The target is an esterase from Capnocytophaga: MKVYIVHGLNSALDKHWFAYLVGELAKRGISCFCLPMPNPTEPKAEEWLEFLKKEIHMDDQTVLIGHSVGCVAVLTYLANTGAKALGTILVSGFDEPLKRLPQLDPFITLYKAQPSIAPLENSYVFAALDDQSVPYQMIDDLARHLDSVLIRYPHGGHFKEEDGYTTFPALLHKVEDIFRK

The starting design is a 71-residue minibinder: GLRRELELNNAEVALLLELYARVLKEMDPDLPVEFVSPFRPDGAHVIITVEEGPEDQLRKLSAIIDEVFGR

Modelled complex:
């Protein structure tokens, strides 16, 4: 049983809820790796895809978690490799160009260049109505495109530590649910 | 707690935006409201939960849901 976390732009391993999830899953005997994505302040789509292909050791007991642009990086990896995760959890993700951060458009372009992704099992999307980085409608569209279960809160922002997300019990419980079957 | 389950047609799915706006404006921001929606082409099944909260807030939320969806 193992979990990979793919962070977003300008992020690091100790940000937000990542260390919380690593620590809580370790208490449960589940390995969780927040991947140190290359050049996090100037991310490059192809470099992130190659990094994921190198670092992820996929099996049928692997869960993938993305945050923000990390969500489309996860999807690109799955589409490119044809790998099948036990579950996929996407926090404030988007699969269309984000107007306020056009430097991330290459991530969308690379994703759309892949084969269509296979149906995802145990797939969840987290969204908050007050997300100031990604309009919640785009997160909704991602969930609809993937036939994922949308989990929405009135408040939560972009699920960052600045939004109060240094813990994330609902996400932890969803990971536990996925491994429980 | 509170649990409401709704089967919504496409016209009623559009009213979710009104529900969201009312929850943001009128409910205690610390009330842990969760909306879970598996979408379908012809509507949605929507599950609205509050695991714990003051009884007056739970009743207020239930009333808002009834008012928005005409129930």
């Amino acid at each position: 049983m193992k979990v990979y976390i793919v962070h977003g732009l300008n992020s690091a391993l100790d940000k937000h809820w990542f260390a919380y999830l690593v620590g809580e899953l370790a208490k449960r005997g589940i390995s969780c790796f927040c991947l140190p994505m290359p050049n996090p302040t100037e991310p490059k789509a192809e470099e992130w895809l190659e990094f994921l292909k190198k670092e992820i050791h996929m099996d049928d007991q692997t869960v993938l978690i993305g945050h923000s642009v990390g969500c489309v990086a996860v999807l690109t990896y799955l589409a490119n490799t044809g790998a099948k995760a036990l579950g996929t959890i996407l926090v404030s993700g988007f699969d269309e160009p984000l107007k306020r951060l056009p430097q991330l458009d290459p991530f969308i372009t690379l994703y759309k260049a892949q084969p269509s992704i296979a149906p995802l099992e145990n797939s969840y999307v987290f969204a908050a109505l007050d997300d100031q980085s990604v309009p919640y409608q785009m997160i909704d569209d991602l969930a609809r495109h993937l036939d994922s279960v949308l989990i929405r809160y009135p408040h939560g922002g972009h699920f960052k530590e600045e939004d109060g997300y240094t813990t994330f019990p609902a996400l932890l419980h969803k990971v536990e649910d996925i491994f429980r079957k | 707690g509170l649990r409401r389950e709704l089967e919504l047609n496409n016209a009623e799915v559009a009213l979710l935006l009104e529900l969201y706006a009312r929850v943001l404006k009128e409910m205690d921001p610390d009330l842990p409201v969760e909306f879970v929606s598996p979408f379908r082409p012809d509507g949605a099944h929507v599950i609205i939960t509050v695991e714990e909260g003051p009884e007056d807030q739970l009743r207020k939320l239930s009333a808002i849901i009834d008012e928005v969806f005409g129930r």

All structures and binding changes here are computed predictions, not measurements.

How does predicted affinity change with Leu17Met, in the binder's first helix, where leucine rests against target Tyr136?

Prediction: It holds steady. Methionine also touches Tyr136, so either greasy side chain seems to suit this ring. The starting design remains the best design so far.

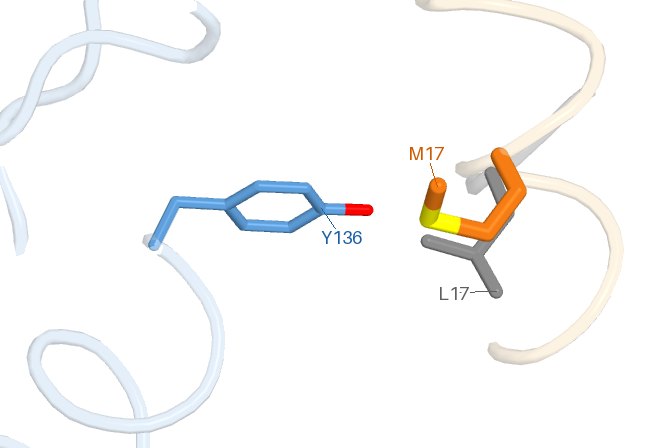
Leu17Met beside target Tyr136, with the old side chain gray, the new one orange and target residues blue. These views use one predicted model apiece and draw its polar contacts as dashes; the text follows the consensus of the predictions, so the two can differ.

Is Leu17Met/Tyr20Leu predicted to make the binder stickier? Its Leu17 touches target Tyr136, while Tyr20, one helical turn along, contacts target Leu129 and Arg152 and hydrogen-bonds to the arginine.

Prediction: No, it is expected to be less sticky. No reliable binding arrangement emerges. Since Leu17Met alone is neutral, losing tyrosine's ring and hydroxyl is the likelier cause.

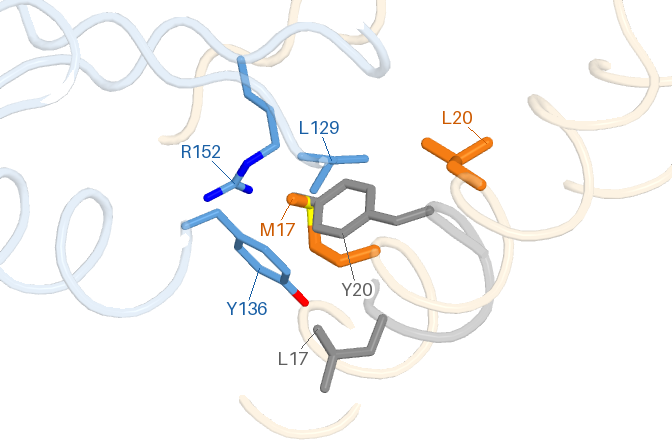
Leu17Met/Tyr20Leu laid onto the earlier design's pose, with target Leu129, Tyr136 and Arg152.

Would Glu7Asp help or hurt the interaction? This glutamate, in the binder's first strand, has no lasting contact with the target.

Prediction: It hurts predicted binding, and the binder's placement becomes uncertain. Contacts do not explain this, though aspartate generally suits strands less well and might unsettle the fold.

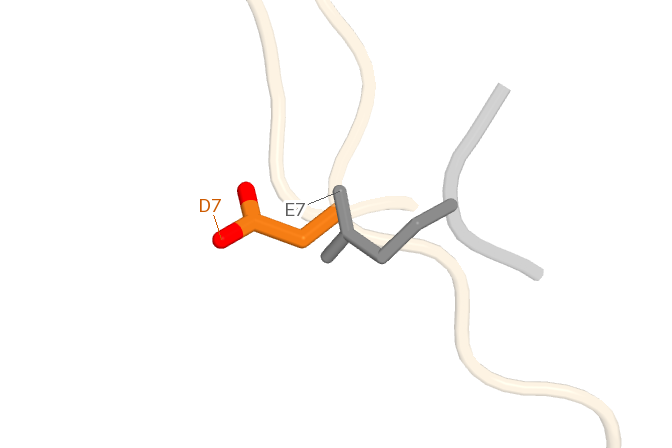
Glu7Asp, with no target residue near enough to draw.

What happens to predicted affinity with Tyr20Trp, which replaces the binder ring lying against target Leu129 and Arg152?

Prediction: It falls sharply. The new contacts cannot be assigned reliably, but tryptophan may be too bulky here, and it cannot reproduce tyrosine's hydroxyl.

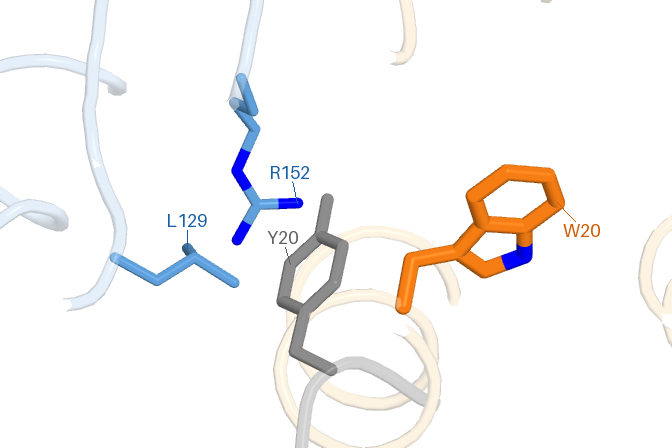
Tyr20Trp with target Leu129 and Arg152.

Is Tyr20Val/Ser37Val expected to make the binder stickier? Its Tyr20 meets target Leu129 and Arg152, and Ser37, in its second strand, shares a backbone hydrogen bond with target Leu150.

Prediction: No, modelled binding is about unchanged, and the candidate is set aside. Val20 only grazes Arg152, while Val37 keeps the backbone bond and adds packing against Leu150. The binder shifts: its Ala21 reaches target Leu129 and Tyr136, and its Leu17 trades Tyr136 for a backbone hydrogen bond to Arg152. Binder Val23 and Leu24 lose target Pro154 and Leu129, respectively. The gains may offset the losses.

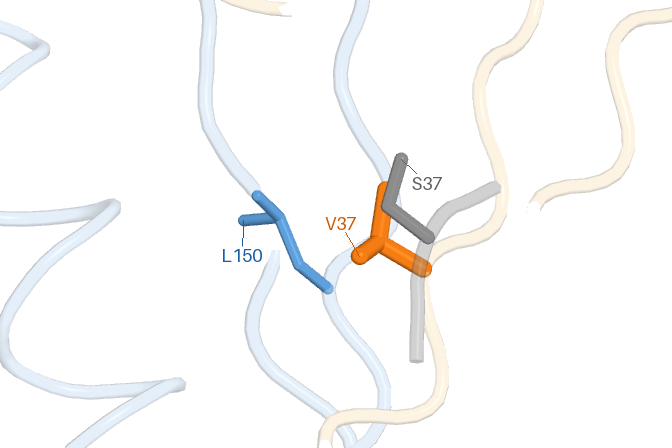
Ser37Val with target Leu150.

Would Tyr20Asp/Glu34Gln help or hurt? Besides the tyrosine facing target Leu129 and Arg152, this replaces a second-strand glutamate that touches target Ile151 and hydrogen-bonds to target Tyr153.

Prediction: It hurts computed binding, leaving the complex poorly defined. Aspartate could in principle attract Arg152 but is probably too small to replace the ring. Neither substitution is isolated here.

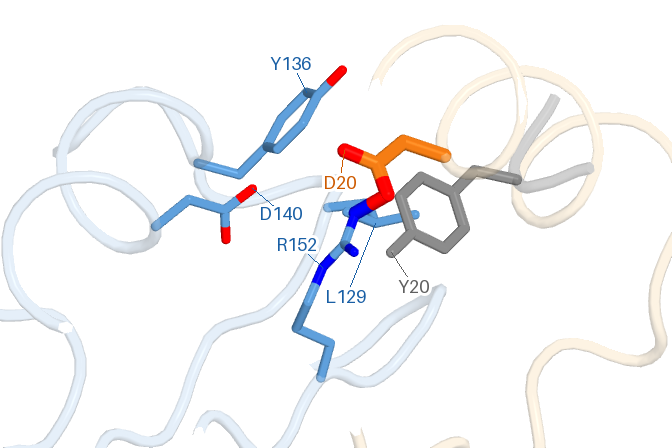
Tyr20Asp with target Leu129, Tyr136, Asp140 and Arg152.

How does predicted affinity respond to Leu24Ile/Pro29Lys? The binder's helical Leu24 touches target Leu129 and Pro154, and its loop residue Pro29 meets target His155.

Prediction: It drops steeply, with no dependable geometry to inspect. Isoleucine branches close to the backbone and may fit the helix poorly, while lysine may loosen the loop. Either or both could be responsible.

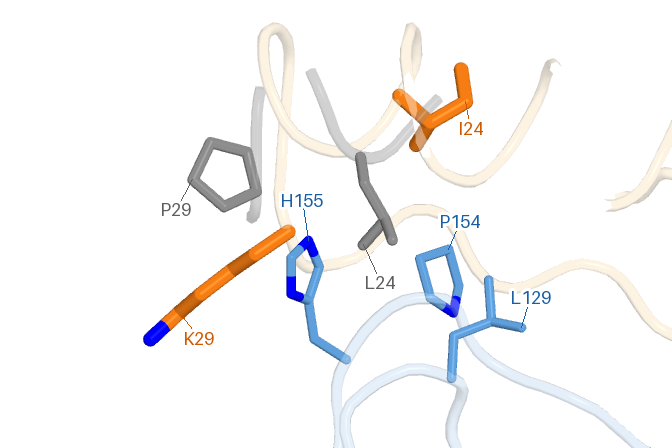
Leu24Ile/Pro29Lys laid onto the earlier design's pose, with target Leu129, Pro154 and His155.

Is Tyr20Lys, at the binder's contact with target Leu129 and Arg152, predicted to make it stickier?

Prediction: No, it is modelled as far less sticky. Its placement is unclear, but lysine plausibly gives up ring packing while bringing a positive charge near the positive arginine.

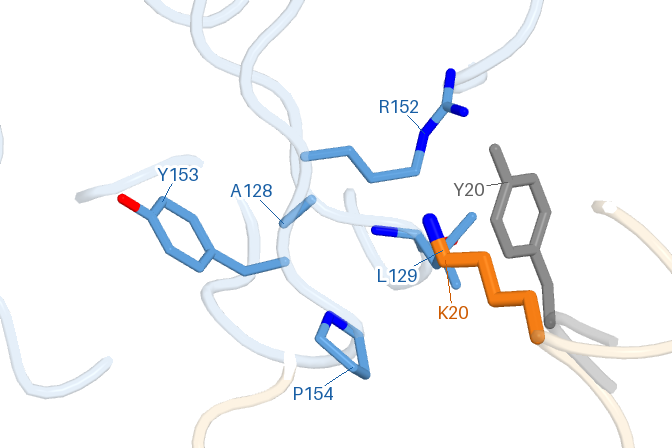
Tyr20Lys laid onto the earlier design's pose, with target Ala128, Leu129, Arg152, Tyr153 and Pro154.

Would Val33Trp help or hurt, in the binder loop where valine sits against target Pro154?

Prediction: It greatly hurts predicted binding. The binder has no settled position, perhaps because the double ring overfills a space suited to a smaller side chain.

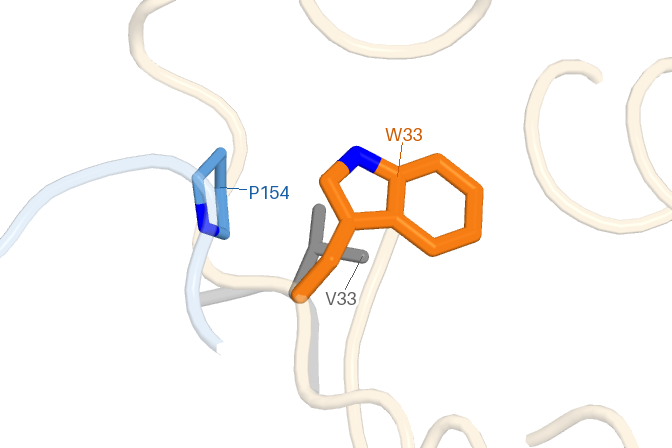
Val33Trp with target Pro154.

What does Val33Ile/Ser37Ile do to predicted affinity? Binder Val33 touches target Pro154, and Ser37 engages target Leu150 only through the backbone.

Prediction: It rises substantially, making this the best design so far. Ile33 retains Pro154, while Ile37 adds packing against Leu150 to its backbone bond. Binder Pro38 now brushes target Val149, and binder Val36 leaves target Ile151. A greasy, strand-favoring residue at 37 plausibly helps, although the two substitutions' shares cannot be separated.

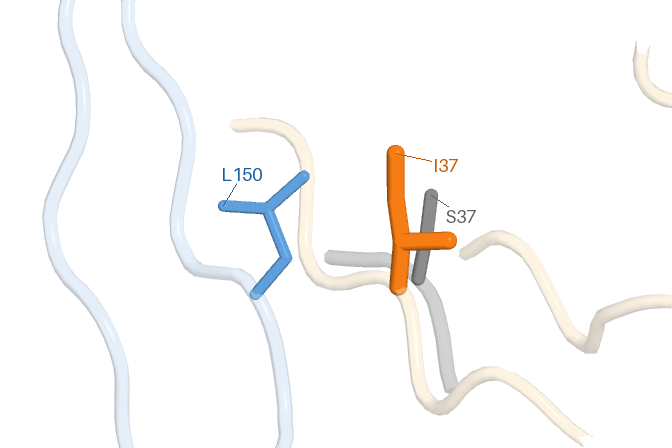
Ser37Ile with target Leu150.

Is adding Leu16Met expected to make the binder stickier? This first-helix leucine makes no consistent target contact.

Prediction: Yes, it is predicted to be stickier, and Met16 is carried forward with both isoleucines. Methionine makes no consistent contact either, so the interface offers no direct explanation.

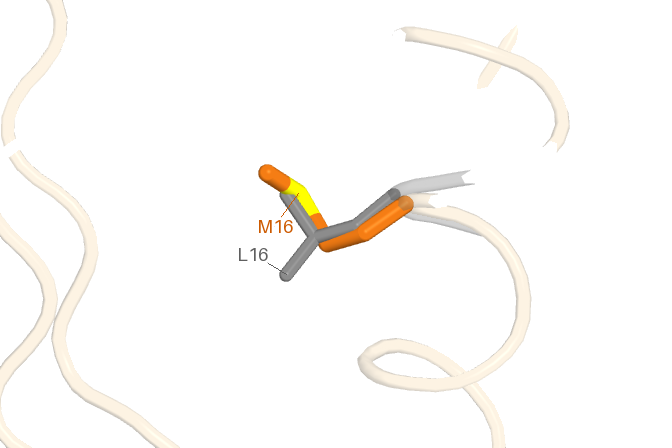
Leu16Met, with no target residue near enough to draw.

Would Phe35Val help or hurt? This second-strand binder residue lies against target Arg152 and Pro154 and pairs with the arginine's backbone.

Prediction: It severely hurts modelled binding. Val35 keeps the backbone bond but loses the packing, suggesting that strand pairing alone is insufficient. Helix contacts also change: binder Leu17 and Tyr20 leave target Tyr136 and binder Val23 leaves Pro154, while binder Leu17 and Ala21 gain target Arg152 and Leu129, respectively.

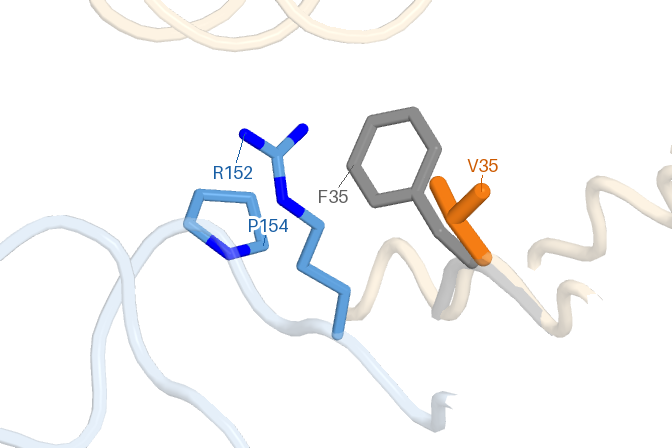
Phe35Val with target Arg152 and Pro154.

How does predicted affinity change with Pro38Lys, where the binder's second-strand proline just skims target Val149?

Prediction: It rises, and this candidate becomes the best design so far. Lys38 contacts target Asp147, Ser148 and Val149, forming a salt bridge with the aspartate, and binder Phe39 gains target Asp140. The charge pairing probably contributes, and removing proline may also regularize the strand.

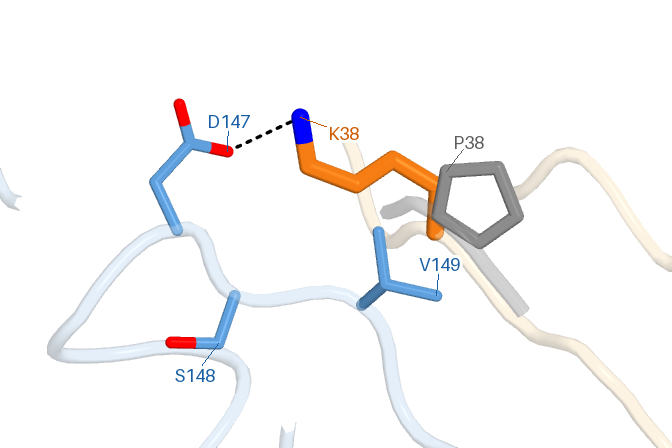
Pro38Lys with target Asp147, Ser148 and Val149.

Is Tyr20His/Glu34Arg predicted to make the binder stickier? Its Tyr20 now touches target Leu129, Tyr136 and Arg152, while its Glu34 contacts target Ile151 and Tyr153, hydrogen-bonding to the latter.

Prediction: No, it is expected to be less sticky. His20 keeps Leu129 and hydrogen-bonds to Arg152 but misses Tyr136. Arg34 keeps both neighbors but loses the hydrogen bond. Either loss could matter.

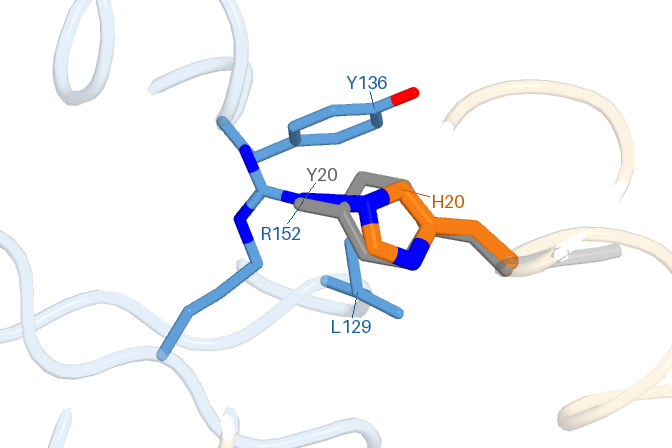
Tyr20His with target Leu129, Tyr136 and Arg152.

Would Pro29Glu/Arg40Glu help or hurt? Both sit in binder loops, with Pro29 against target His155 and Arg40 lacking a regular target partner.

Prediction: It hurts computed binding. Glu29 still meets His155 and Glu40 gains no partner, so contacts leave the decline unexplained. A looser loop or added negative charge might contribute.

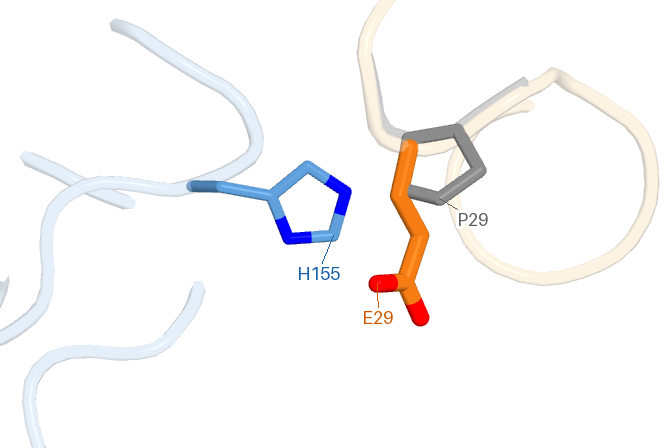
Pro29Glu with target His155.

What happens to predicted affinity with Ile33Leu, at the binder's loop contact with target Pro154?

Prediction: It stays about level, so Ile33 is retained. Leucine also meets Pro154, suggesting that either branching pattern fits. Binder Leu17 loses target Tyr136 without evident cost.

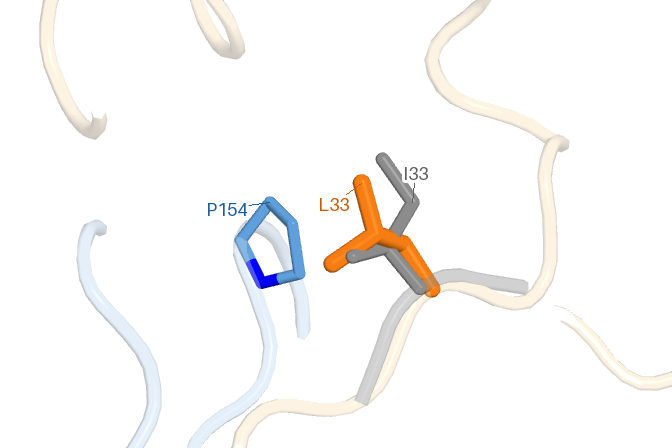
Ile33Leu with target Pro154.

Is Phe39Tyr expected to make the binder stickier? This second-strand ring rests against target Asp140, Arg144 and Leu150.

Prediction: No, predicted binding is essentially unchanged, and Phe39 stays. Tyr39 still touches Asp140 and Arg144 and hydrogen-bonds to the aspartate, but loses Leu150. The polar gain may simply balance the lost packing.

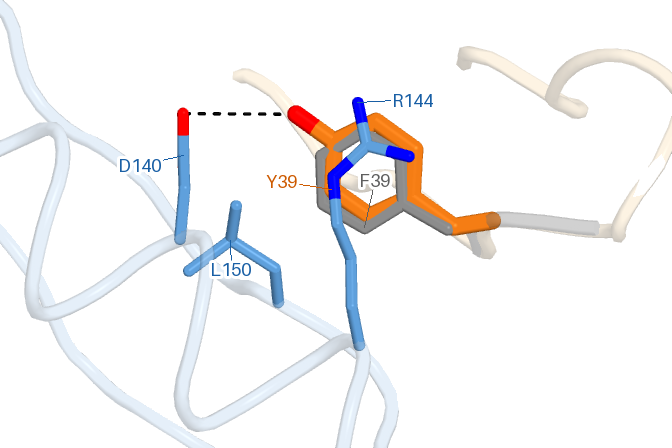
Phe39Tyr with target Asp140, Arg144 and Leu150.

The best design overall carries Leu16Met/Val33Ile/Ser37Ile/Pro38Lys and has a confidently modelled interface, with predicted binding far better than the start's: GLRRELELNNAEVALMLELYARVLKEMDPDLPIEFVIKFRPDGAHVIITVEEGPEDQLRKLSAIIDEVFGR

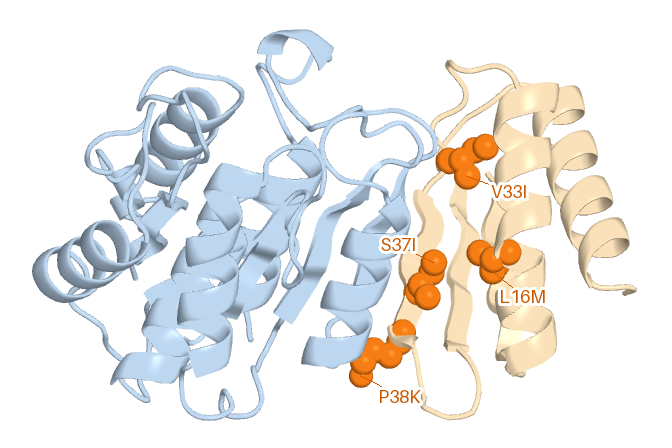
The final complex, with the target pale blue, the binder pale orange and side chains that differ from the start as orange spheres.

The predictions favor a binder strand that pairs with the backbone of target Leu150 and Arg152 and also covers the nearby side chains. On the binder, that means an aromatic Phe35, a branched hydrophobic residue at 37, lysine at 38 facing target Asp147, and phenylalanine or tyrosine at 39, with Glu34 hydrogen-bonding to target Tyr153.

Beside that strand, they favor isoleucine or leucine at binder position 33 against target Pro154, and a helix presenting Leu17, Tyr20, Val23 and Leu24 to the patch formed by target Leu129, Tyr136, Arg152 and Pro154. Binder Met16 is preferred for reasons that remain unclear.

They disfavor tryptophan at binder position 20 or 33, lysine at 20, valine at 35 and aspartate at 7. Keeping binder Leu24, Pro29 and Glu34 also looks prudent, though that evidence comes only from paired substitutions.